The target is an ester cyclase from a Chloroflexota bacterium.

Target sequence: MSPSPEFSRTSVEIASAYVAGISASDAGALRALRSDDFVLEFVHGDAFEDPPRSAREAELFWPRWFVAFPEMDLEVIRTIAADEVVVTQWIFTGTNSGPLESMFGVKRIEPTGNTVRLRGVTFLDIREGRIIKETTYFDVATLLIELGVRL

Starting nanobody, numbered sequentially along the chain: QVQLVESGGGLVQAGGSLRLSCAASERIPSDYVMGWFRQAPGKEREFVAAIDWVVNRTDYADSVKGRFTISRDNNKNTISLQMNSLKPEDTAVYYCAAFRPVYEGSGPSELRHWGQGTQVTVSS

Structure prediction before any mutation:
């Protein structure tokens, strides 16, 4: 008699699925991996206020990003895991062919047609099979400059 | 209320093939794993195959590896089990199930939804 297997997910598998969800523009897949008390934080300097976002606010962020960059590539350079933290180093490339809603200290930007290439690092804190915090360090100056924003 | 409905069972000769399907009456949470279990007369229900599309992993019982293939449709509410090279030992009622997996092997998975089952009979 074969025993029932123990169906299990690891921190690395959860993190990889989250990154895949971003690459696939799949907001529903991202939601499925977050906890109810999830926090989204971007770290880009103290030039303007950008407080951490709740789970509900994160639900608004990602679909707006996907509208702004409907054709994108998210290349994972490497992944480091320690206990319940997974760190992903990545390169984002996307063409701004849709509007970018107000974020990162700037007002809504109409589609520019410009291609943006950003480097960043994302920390995913995972507890009980759900991501409880997503913290991304990235080069916001490059984003804004490549979208034609004067700094 | 989620209901799981299996179809595709029947009688087949040894060496033959069948394809089972399982449809959910409404959307299954995307973080759930779906799979197949089977129960032969007088035996305990045993695991057959599972698919975790969230982490892109499939699992199979050793007795069916290489012969059975689990897949999921694009709408994520239907899974299938392609059963090839069937043997009389595969005769059983096949049940679809949906459940939440555990994290890092902690605690047993709790099965949340079962189907009614579909009979597969493999004659020699």
């Amino acid at each position: 008699m074969s025993p029932s297997p123990e169906f299990s997910r690891t921190s690395v598998e959860i993190a990889s699925a989250y990154v895949a969800g971003i690459s696939a523009s799949d907001a529903g897949a991202l939601r499925a991996l977050r906890s109810d008390d999830f926090v989204l934080e971007f770290v880009h300097g103290d030039a303007f206020e950008d407080p951490p976002r709740s789970a509900r606010e994160a639900e608004l962020f990602w679909p707006r990003w996907f509208v702004a960059f409907p054709e994108m590539d998210l290349e994972v350079i490497r992944t480091i895991a320690a206990d319940e933290v997974v760190v992903t180093q990545w390169i984002f490339t996307g063409t701004n062919s849709g509007p970018l809603e107000s974020m990162f200290g700037v007002k809504r930007i109409e589609p520019t047609g410009n291609t943006v290439r950003l480097r960043g690092v994302t920390f995913l804190d995972i507890r009980e099979g759900r991501i409880i915090k997503e913290t991304t360090y990235f080069d916001v100056a490059t984003l804004l400059i490549e979208l034609g924003v004067r700094l | 209320q989620v209901q799981l409905v299996e179809s595709g069972g029947g009688l087949v000769q040894a060496g033959g093939s069948l394809r089972l399907s399982c449809a959910a009456s409404e959307r299954i949470p995307s973080d759930y794993v779906m799979g197949w279990f089977r129960q032969a007369p007088g035996k305990e229900r045993e695991f057959v195959a599972a698919i975790d599309w969230v982490v892109n992993r499939t699992d199979y019982a050793d007795s069916v590896k290489g012969r059975f293939t689990i897949s999921r449709d694009n709408n994520k509410n239907t899974i299938s089990l392609q059963m090839n090279s069937l043997k009389p030992e595969d005769t059983a009622v096949y049940y679809c199930a949906a459940f939440r997996p555990v994290y890092e092997g902690s605690g047993p998975s709790e099965l949340r939804h079962w189907g009614q089952g579909t009979q597969v009979t493999v004659s020699s």

Every structure and outcome we discuss is computed rather than measured, with effects on binding read from predicted models of the complex.

## Candidate 1: S30A and S109A

We begin with S30A in CDR1 and S109A in CDR3, and the modelled interaction gets much weaker. Binder S30 only grazes target A32, while binder S109 hydrogen-bonds to the backbone of target F7. Alanine removes both hydroxyls, and the prediction no longer places the nanobody reliably. The bond to F7 is the likelier loss, but we cannot separate the two substitutions.

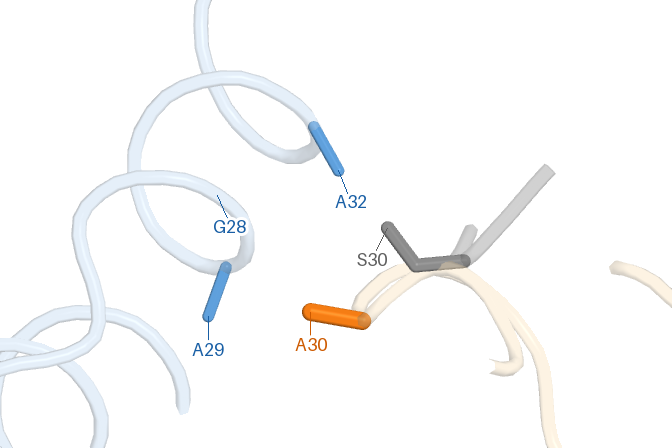
S30A beside target G28, A29 and A32, with the old side chain gray, the new one orange and target residues blue. Each close-up shows one of several predicted models, with close polar atoms joined by dashes; the text goes by what most predictions agree on, which may be fewer bonds.

## Candidate 2: V102G and E104A

Back on the starting design, V102G and E104A in CDR3 are expected to reduce affinity sharply. The original residues pair their backbones with the target's, V102 at F7 and R9, and E104 at R9. E104 also hydrogen-bonds to target S8 and S11. No dependable pose remains, perhaps because trimming the side chains and adding a flexible glycine loosens the loop.

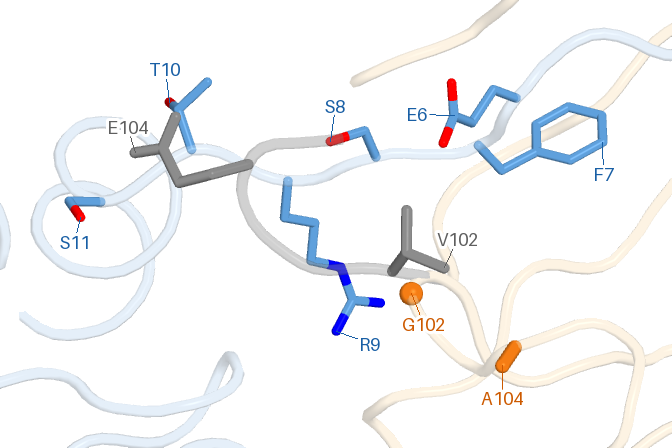
V102G and E104A, overlaid on the earlier pose along target E6 to S11.

## Candidate 3: D52S and F99Y

With D52S in CDR2 and F99Y in CDR3, the modelled interface deteriorates badly. Binder D52 forms a salt bridge with target R9, and binder F99 rests against target F7. Serine gives up the charge, and tyrosine brings a hydroxyl into a nonpolar contact. Either could explain why the placement becomes uncertain.

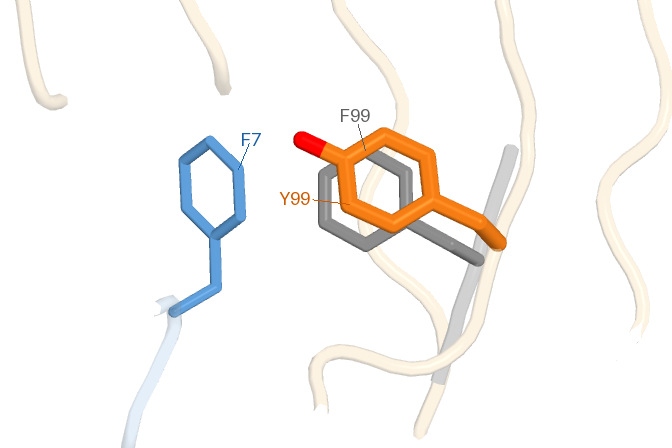
F99Y, superimposed on the earlier pose beside target F7.

## Candidate 4: E104R

E104R alone is predicted to weaken binding. The CDR3 glutamate lies against target T10 and hydrogen-bonds to target S8, R9 and S11. Arginine could in principle keep the backbone bonds, so its length or reversed charge is the probable difficulty, though its own contacts are too uncertain to read.

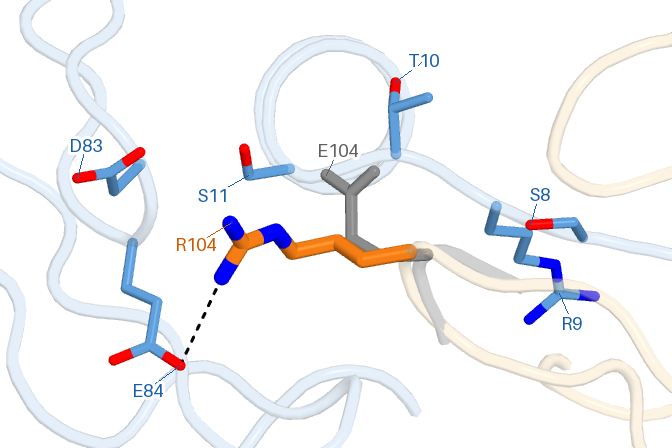
E104R with target S8 to S11, D83 and E84.

## Candidate 5: D31E

Next comes D31E in CDR1, and the modelled interaction gets stronger. Both acids form a salt bridge with target R130 and use their backbone to hydrogen-bond to target R9, so the contacts alone don't explain the gain. Glutamate's extra methylene may let the charges meet more comfortably. This candidate becomes the current lead.

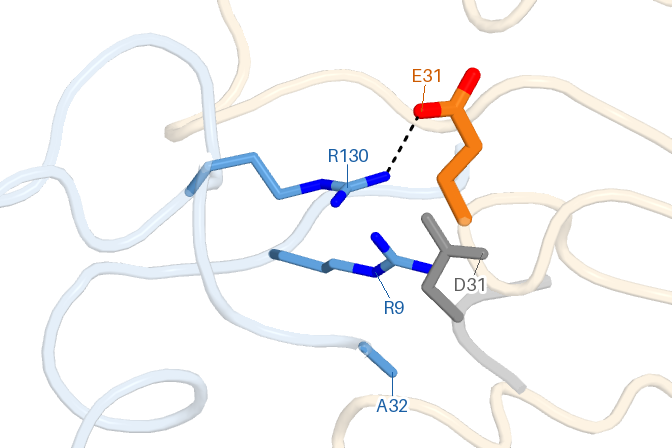
D31E with target R9, A32 and R130.

## Candidate 6: R57Y

In CDR2, R57Y is expected to reduce affinity greatly. The arginine forms a salt bridge with target E13 and a hydrogen bond to the backbone of target S8. Tyrosine has no positive charge to offer E13, which plausibly explains why the nanobody finds no settled position.

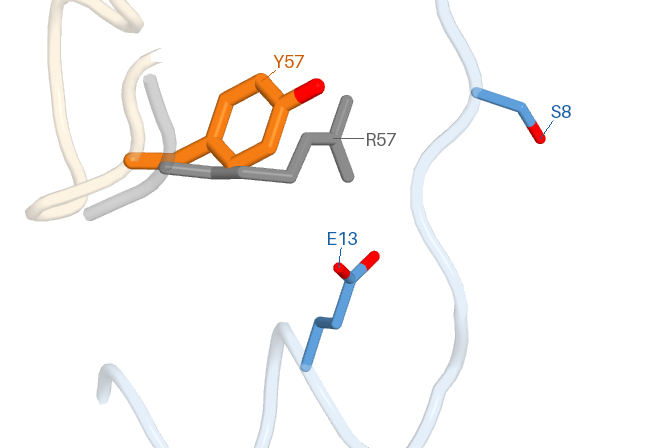
R57Y, laid onto the earlier pose near target S8 and E13.

## Candidate 7: Y32R

Y32R in CDR1 makes the modelled interaction far weaker. The tyrosine only brushes target R9, so lost contacts explain little, and the new pose is unreliable. Perhaps the ring supports the loop, or a positive charge is unwelcome near R9.

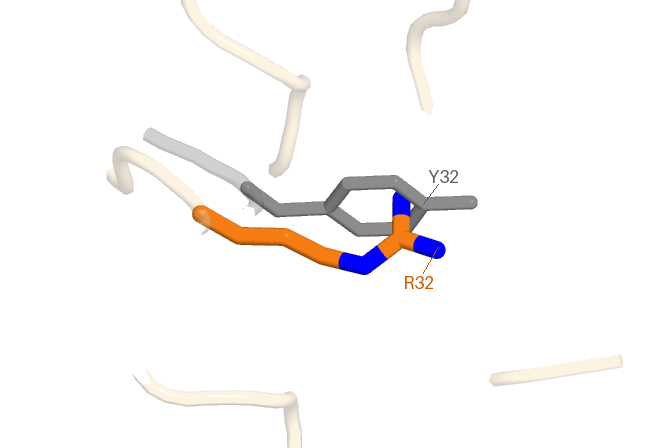
Y32R, with no target residue close enough to be drawn.

## Candidate 8: R57Y and Y103W

R57Y returns alongside Y103W in CDR3, and the modelled interface deteriorates severely. Binder Y103 hydrogen-bonds to target S11 and nestles among target I14, E84, I126, E128 and G129. Tryptophan is bulkier and lacks the hydroxyl. But R57Y, which removes the salt bridge to target E13, already unsettles the complex alone, so we learn little about tryptophan.

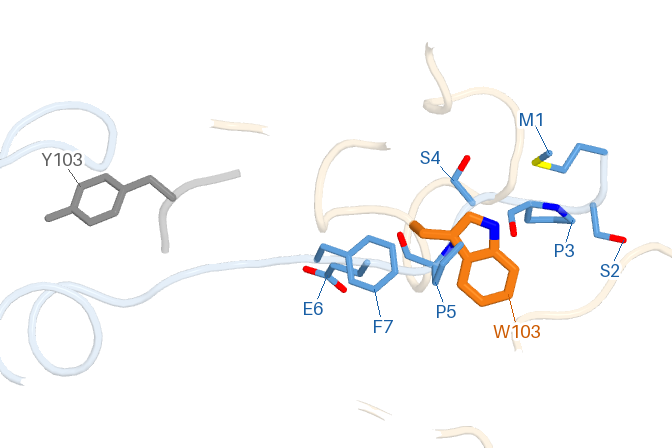
Y103W, overlaid on the earlier pose, with target M1 to F7.

## Candidate 9: Y32W and R57L

Together, Y32W and R57L are predicted to weaken binding substantially. Tryptophan enlarges a ring that hardly reaches target R9, while leucine cannot reproduce arginine's polar bonds to target S8 and E13. That second loss seems the likelier cause, although the substitutions come as a pair and leave no trustworthy pose.

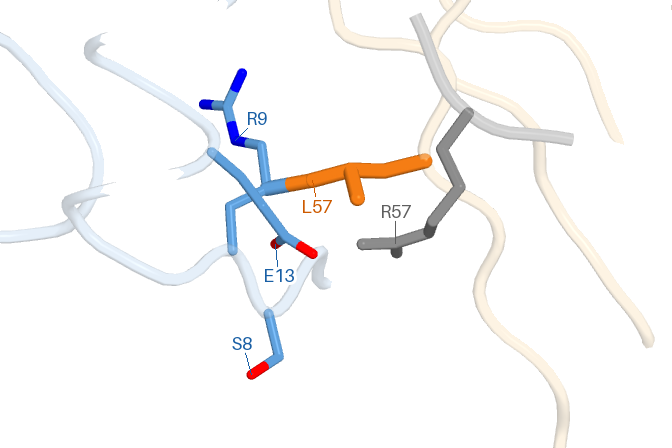
R57L near target S8, R9 and E13.

## Candidate 10: E31L and V54F

When E31L in CDR1 joins V54F in CDR2, the modelled interaction gets much weaker. Leucine cannot keep the salt bridge to target R130, and phenylalanine may crowd the spot where valine meets target R9 and L33. The binder's position becomes unclear, and either change could be responsible.

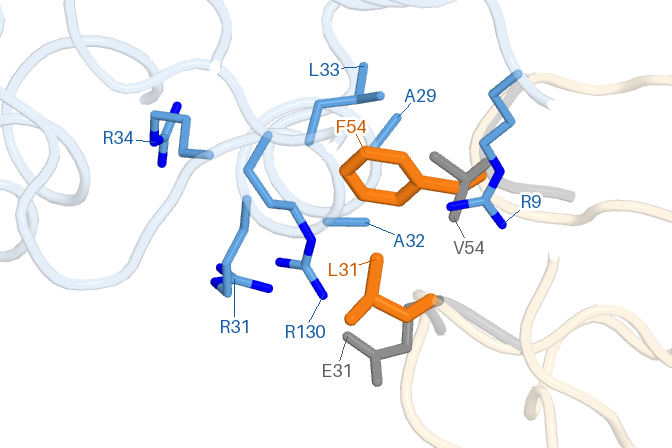
E31L and V54F, superimposed on the earlier pose near target R9, L33 and R130.

## Candidate 11: V102T

V102T in CDR3 is expected to enhance affinity. Threonine is shaped much like valine and keeps the backbone pairing with target F7 and R9. Where valine simply leans on target S8, threonine makes a hydrogen bond. That added polar contact probably accounts for the gain, and the current lead now carries D31E and V102T.

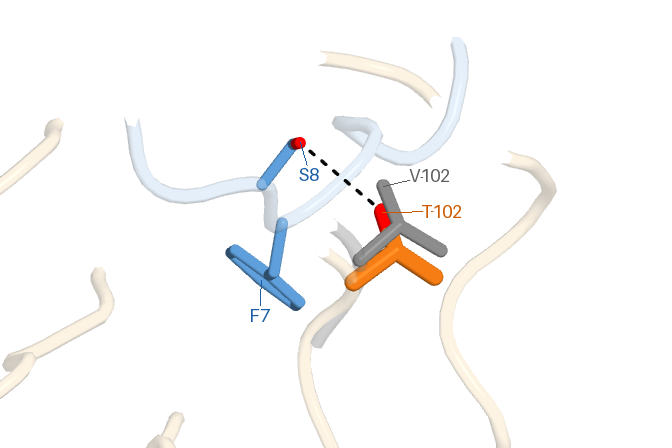
V102T beside target F7 and S8.

## Candidate 12: Y32F and V33M

With the CDR1 substitutions Y32F and V33M, the modelled interface improves. Binder Y32 has no consistent target contact in the current lead, whereas F32 hydrogen-bonds through its backbone to target R9. Methionine, like the valine before it, sits against target F7.

Contacts shift elsewhere too. Binder S30 gains hydrogen bonds to target R9 and A32 and settles against A32. Binder E31 loses its backbone bond to R9, and binder W53 and S109 lose their packing against target A29 and F7, respectively. This suggests that the loop reseats, though neither substitution can take sole credit. We carry both forward.

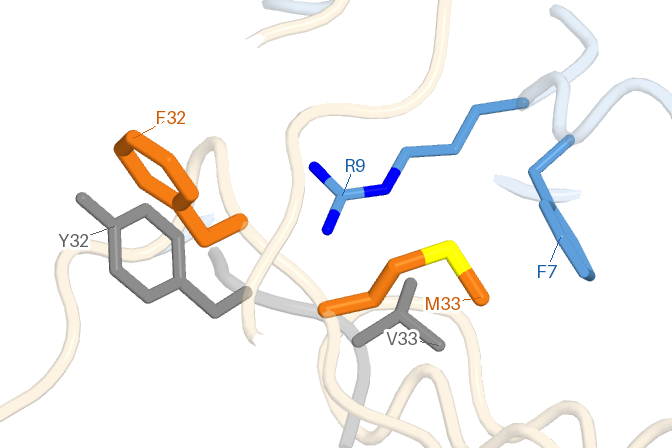
Y32F and V33M with target F7 and R9.

## Candidate 13: T102Y

T102Y is predicted to weaken binding markedly. Threonine hydrogen-bonds to target S8 and F7, right where the two backbones pair. A large ring probably cannot fit without disturbing that pairing, and no convincing arrangement emerges.

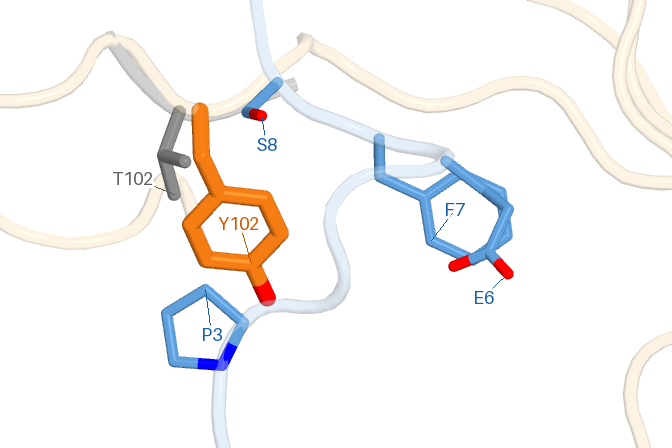
T102Y near target P3, E6, F7 and S8.

## Candidate 14: R57Q

After R57Q, the modelled interaction is far weaker. Glutamine can still donate a hydrogen bond, as arginine does to target S8, but it is shorter and cannot form the salt bridge with target E13. As with tyrosine, the pose becomes doubtful, suggesting that this position needs arginine's charge and reach.

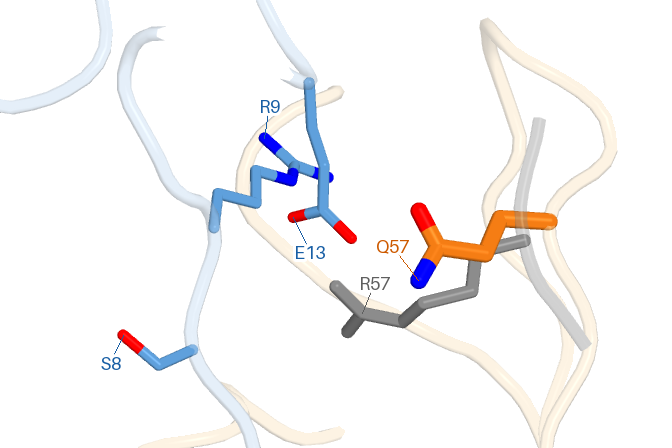
R57Q, laid onto the earlier pose near target S8, R9 and E13.

## Candidate 15: Y103L

For Y103L, we expect a large reduction in affinity. Leucine cannot replace the tyrosine hydroxyl's capacity to bond with target S11, and it offers less surface to the patch around target I14 and I126. The complex is left poorly defined, so being hydrophobic is apparently not enough here.

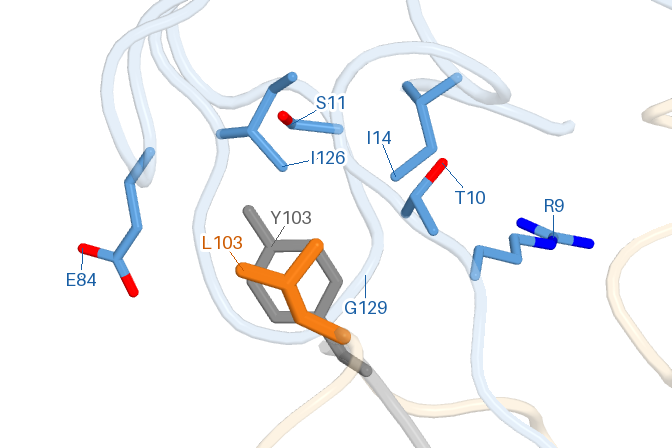
Y103L among target S11, I14, E84, I126 and G129.

## Candidate 16: R57L and T102A

Combine R57L with T102A, and the modelled interface deteriorates sharply. Leucine removes the charge facing target E13, and alanine removes the hydroxyl facing target S8. With no credible pose we cannot divide the blame, but every replacement of binder R57 has come with a large setback.

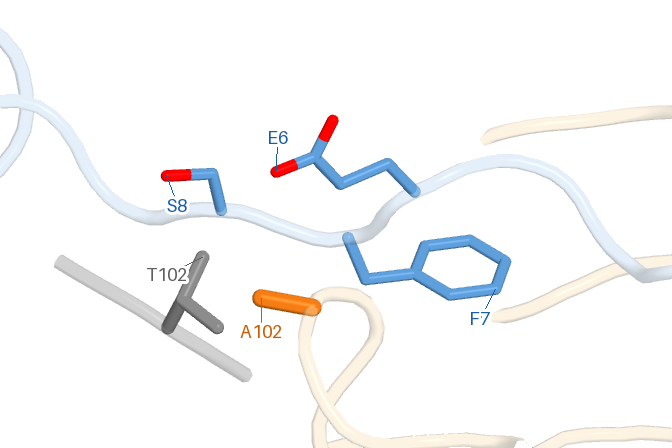
T102A, overlaid on the earlier pose beside target E6, F7 and S8.

## Candidate 17: V55Q

V55Q in CDR2 is predicted to weaken binding greatly. Valine tucks against target R9, E13 and I14, a reminder that even charged residues offer nonpolar carbon chains. Glutamine may be too long and polar for that space, and the docking becomes uncertain.

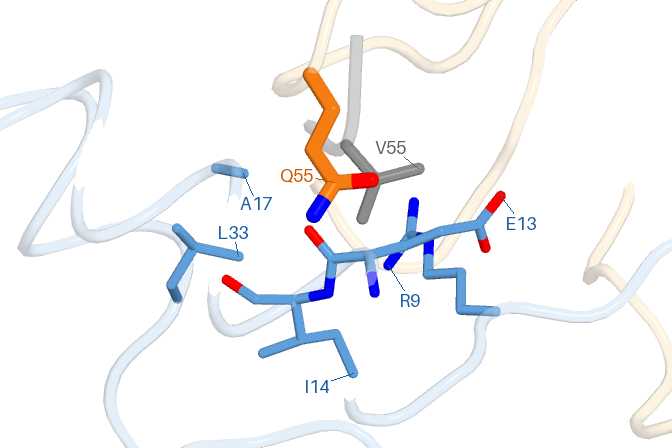
V55Q, superimposed on the earlier pose near target R9, E13 and I14.

## Candidate 18: E31T

With E31T, the modelled interaction gets much weaker. In the current lead, this CDR1 glutamate forms a salt bridge with target R130, which short, neutral threonine cannot do. Both acids support a defined complex here, while the threonine and leucine candidates do not, pointing to a need for negative charge.

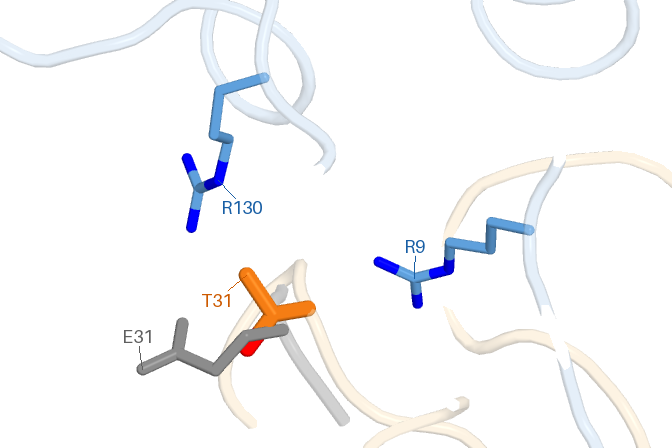
E31T, laid onto the earlier pose near target R9 and R130.

## What the predictions favor

The best design carries D31E, Y32F, V33M and V102T. Its interface is modelled with confidence, and it is predicted to bind far more strongly than the starting nanobody.

Final sequence: QVQLVESGGGLVQAGGSLRLSCAASERIPSEFMMGWFRQAPGKEREFVAAIDWVVNRTDYADSVKGRFTISRDNNKNTISLQMNSLKPEDTAVYYCAAFRPTYEGSGPSELRHWGQGTQVTVSS

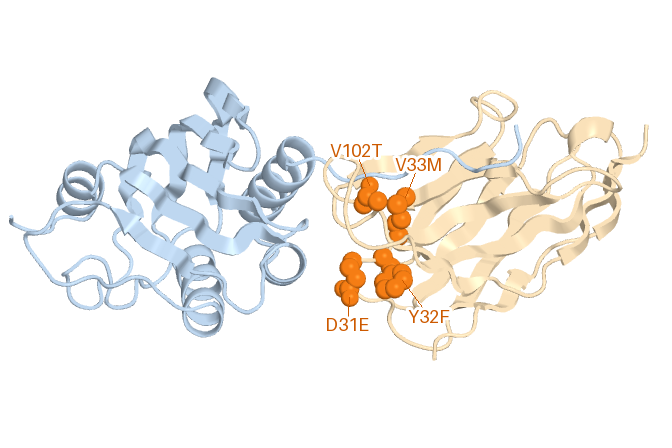
The final complex, with the target pale blue, the binder pale orange and side chains that differ from the start as orange spheres.

So what does this target want? The predictions favor a binder that grips the target's stretch from F7 to S11, with CDR3 backbone hydrogen bonds from positions 102, 104 and 105. Position 102 does best with compact, polar threonine, 103 with tyrosine, and 104 with glutamate rather than arginine.

Around that grip, the favored design matches charges: binder E31 with target R130, binder D52 with target R9, and binder R57 with target E13. Single substitutions support the first and last pairs, while D52 changes only in combination. Nonpolar side chains complete the fit, with binder M33, F47, A50, F99 and P101 surrounding target F7, and binder V54 and V55 lying against target R9.

The predictions argue against removing those charges, or giving the binder arginine at 32, glutamine at 55, a bulky ring at 102 or leucine at 103. They favor conservative substitutions that refine the fit while preserving the backbone pairing and the salt bridges.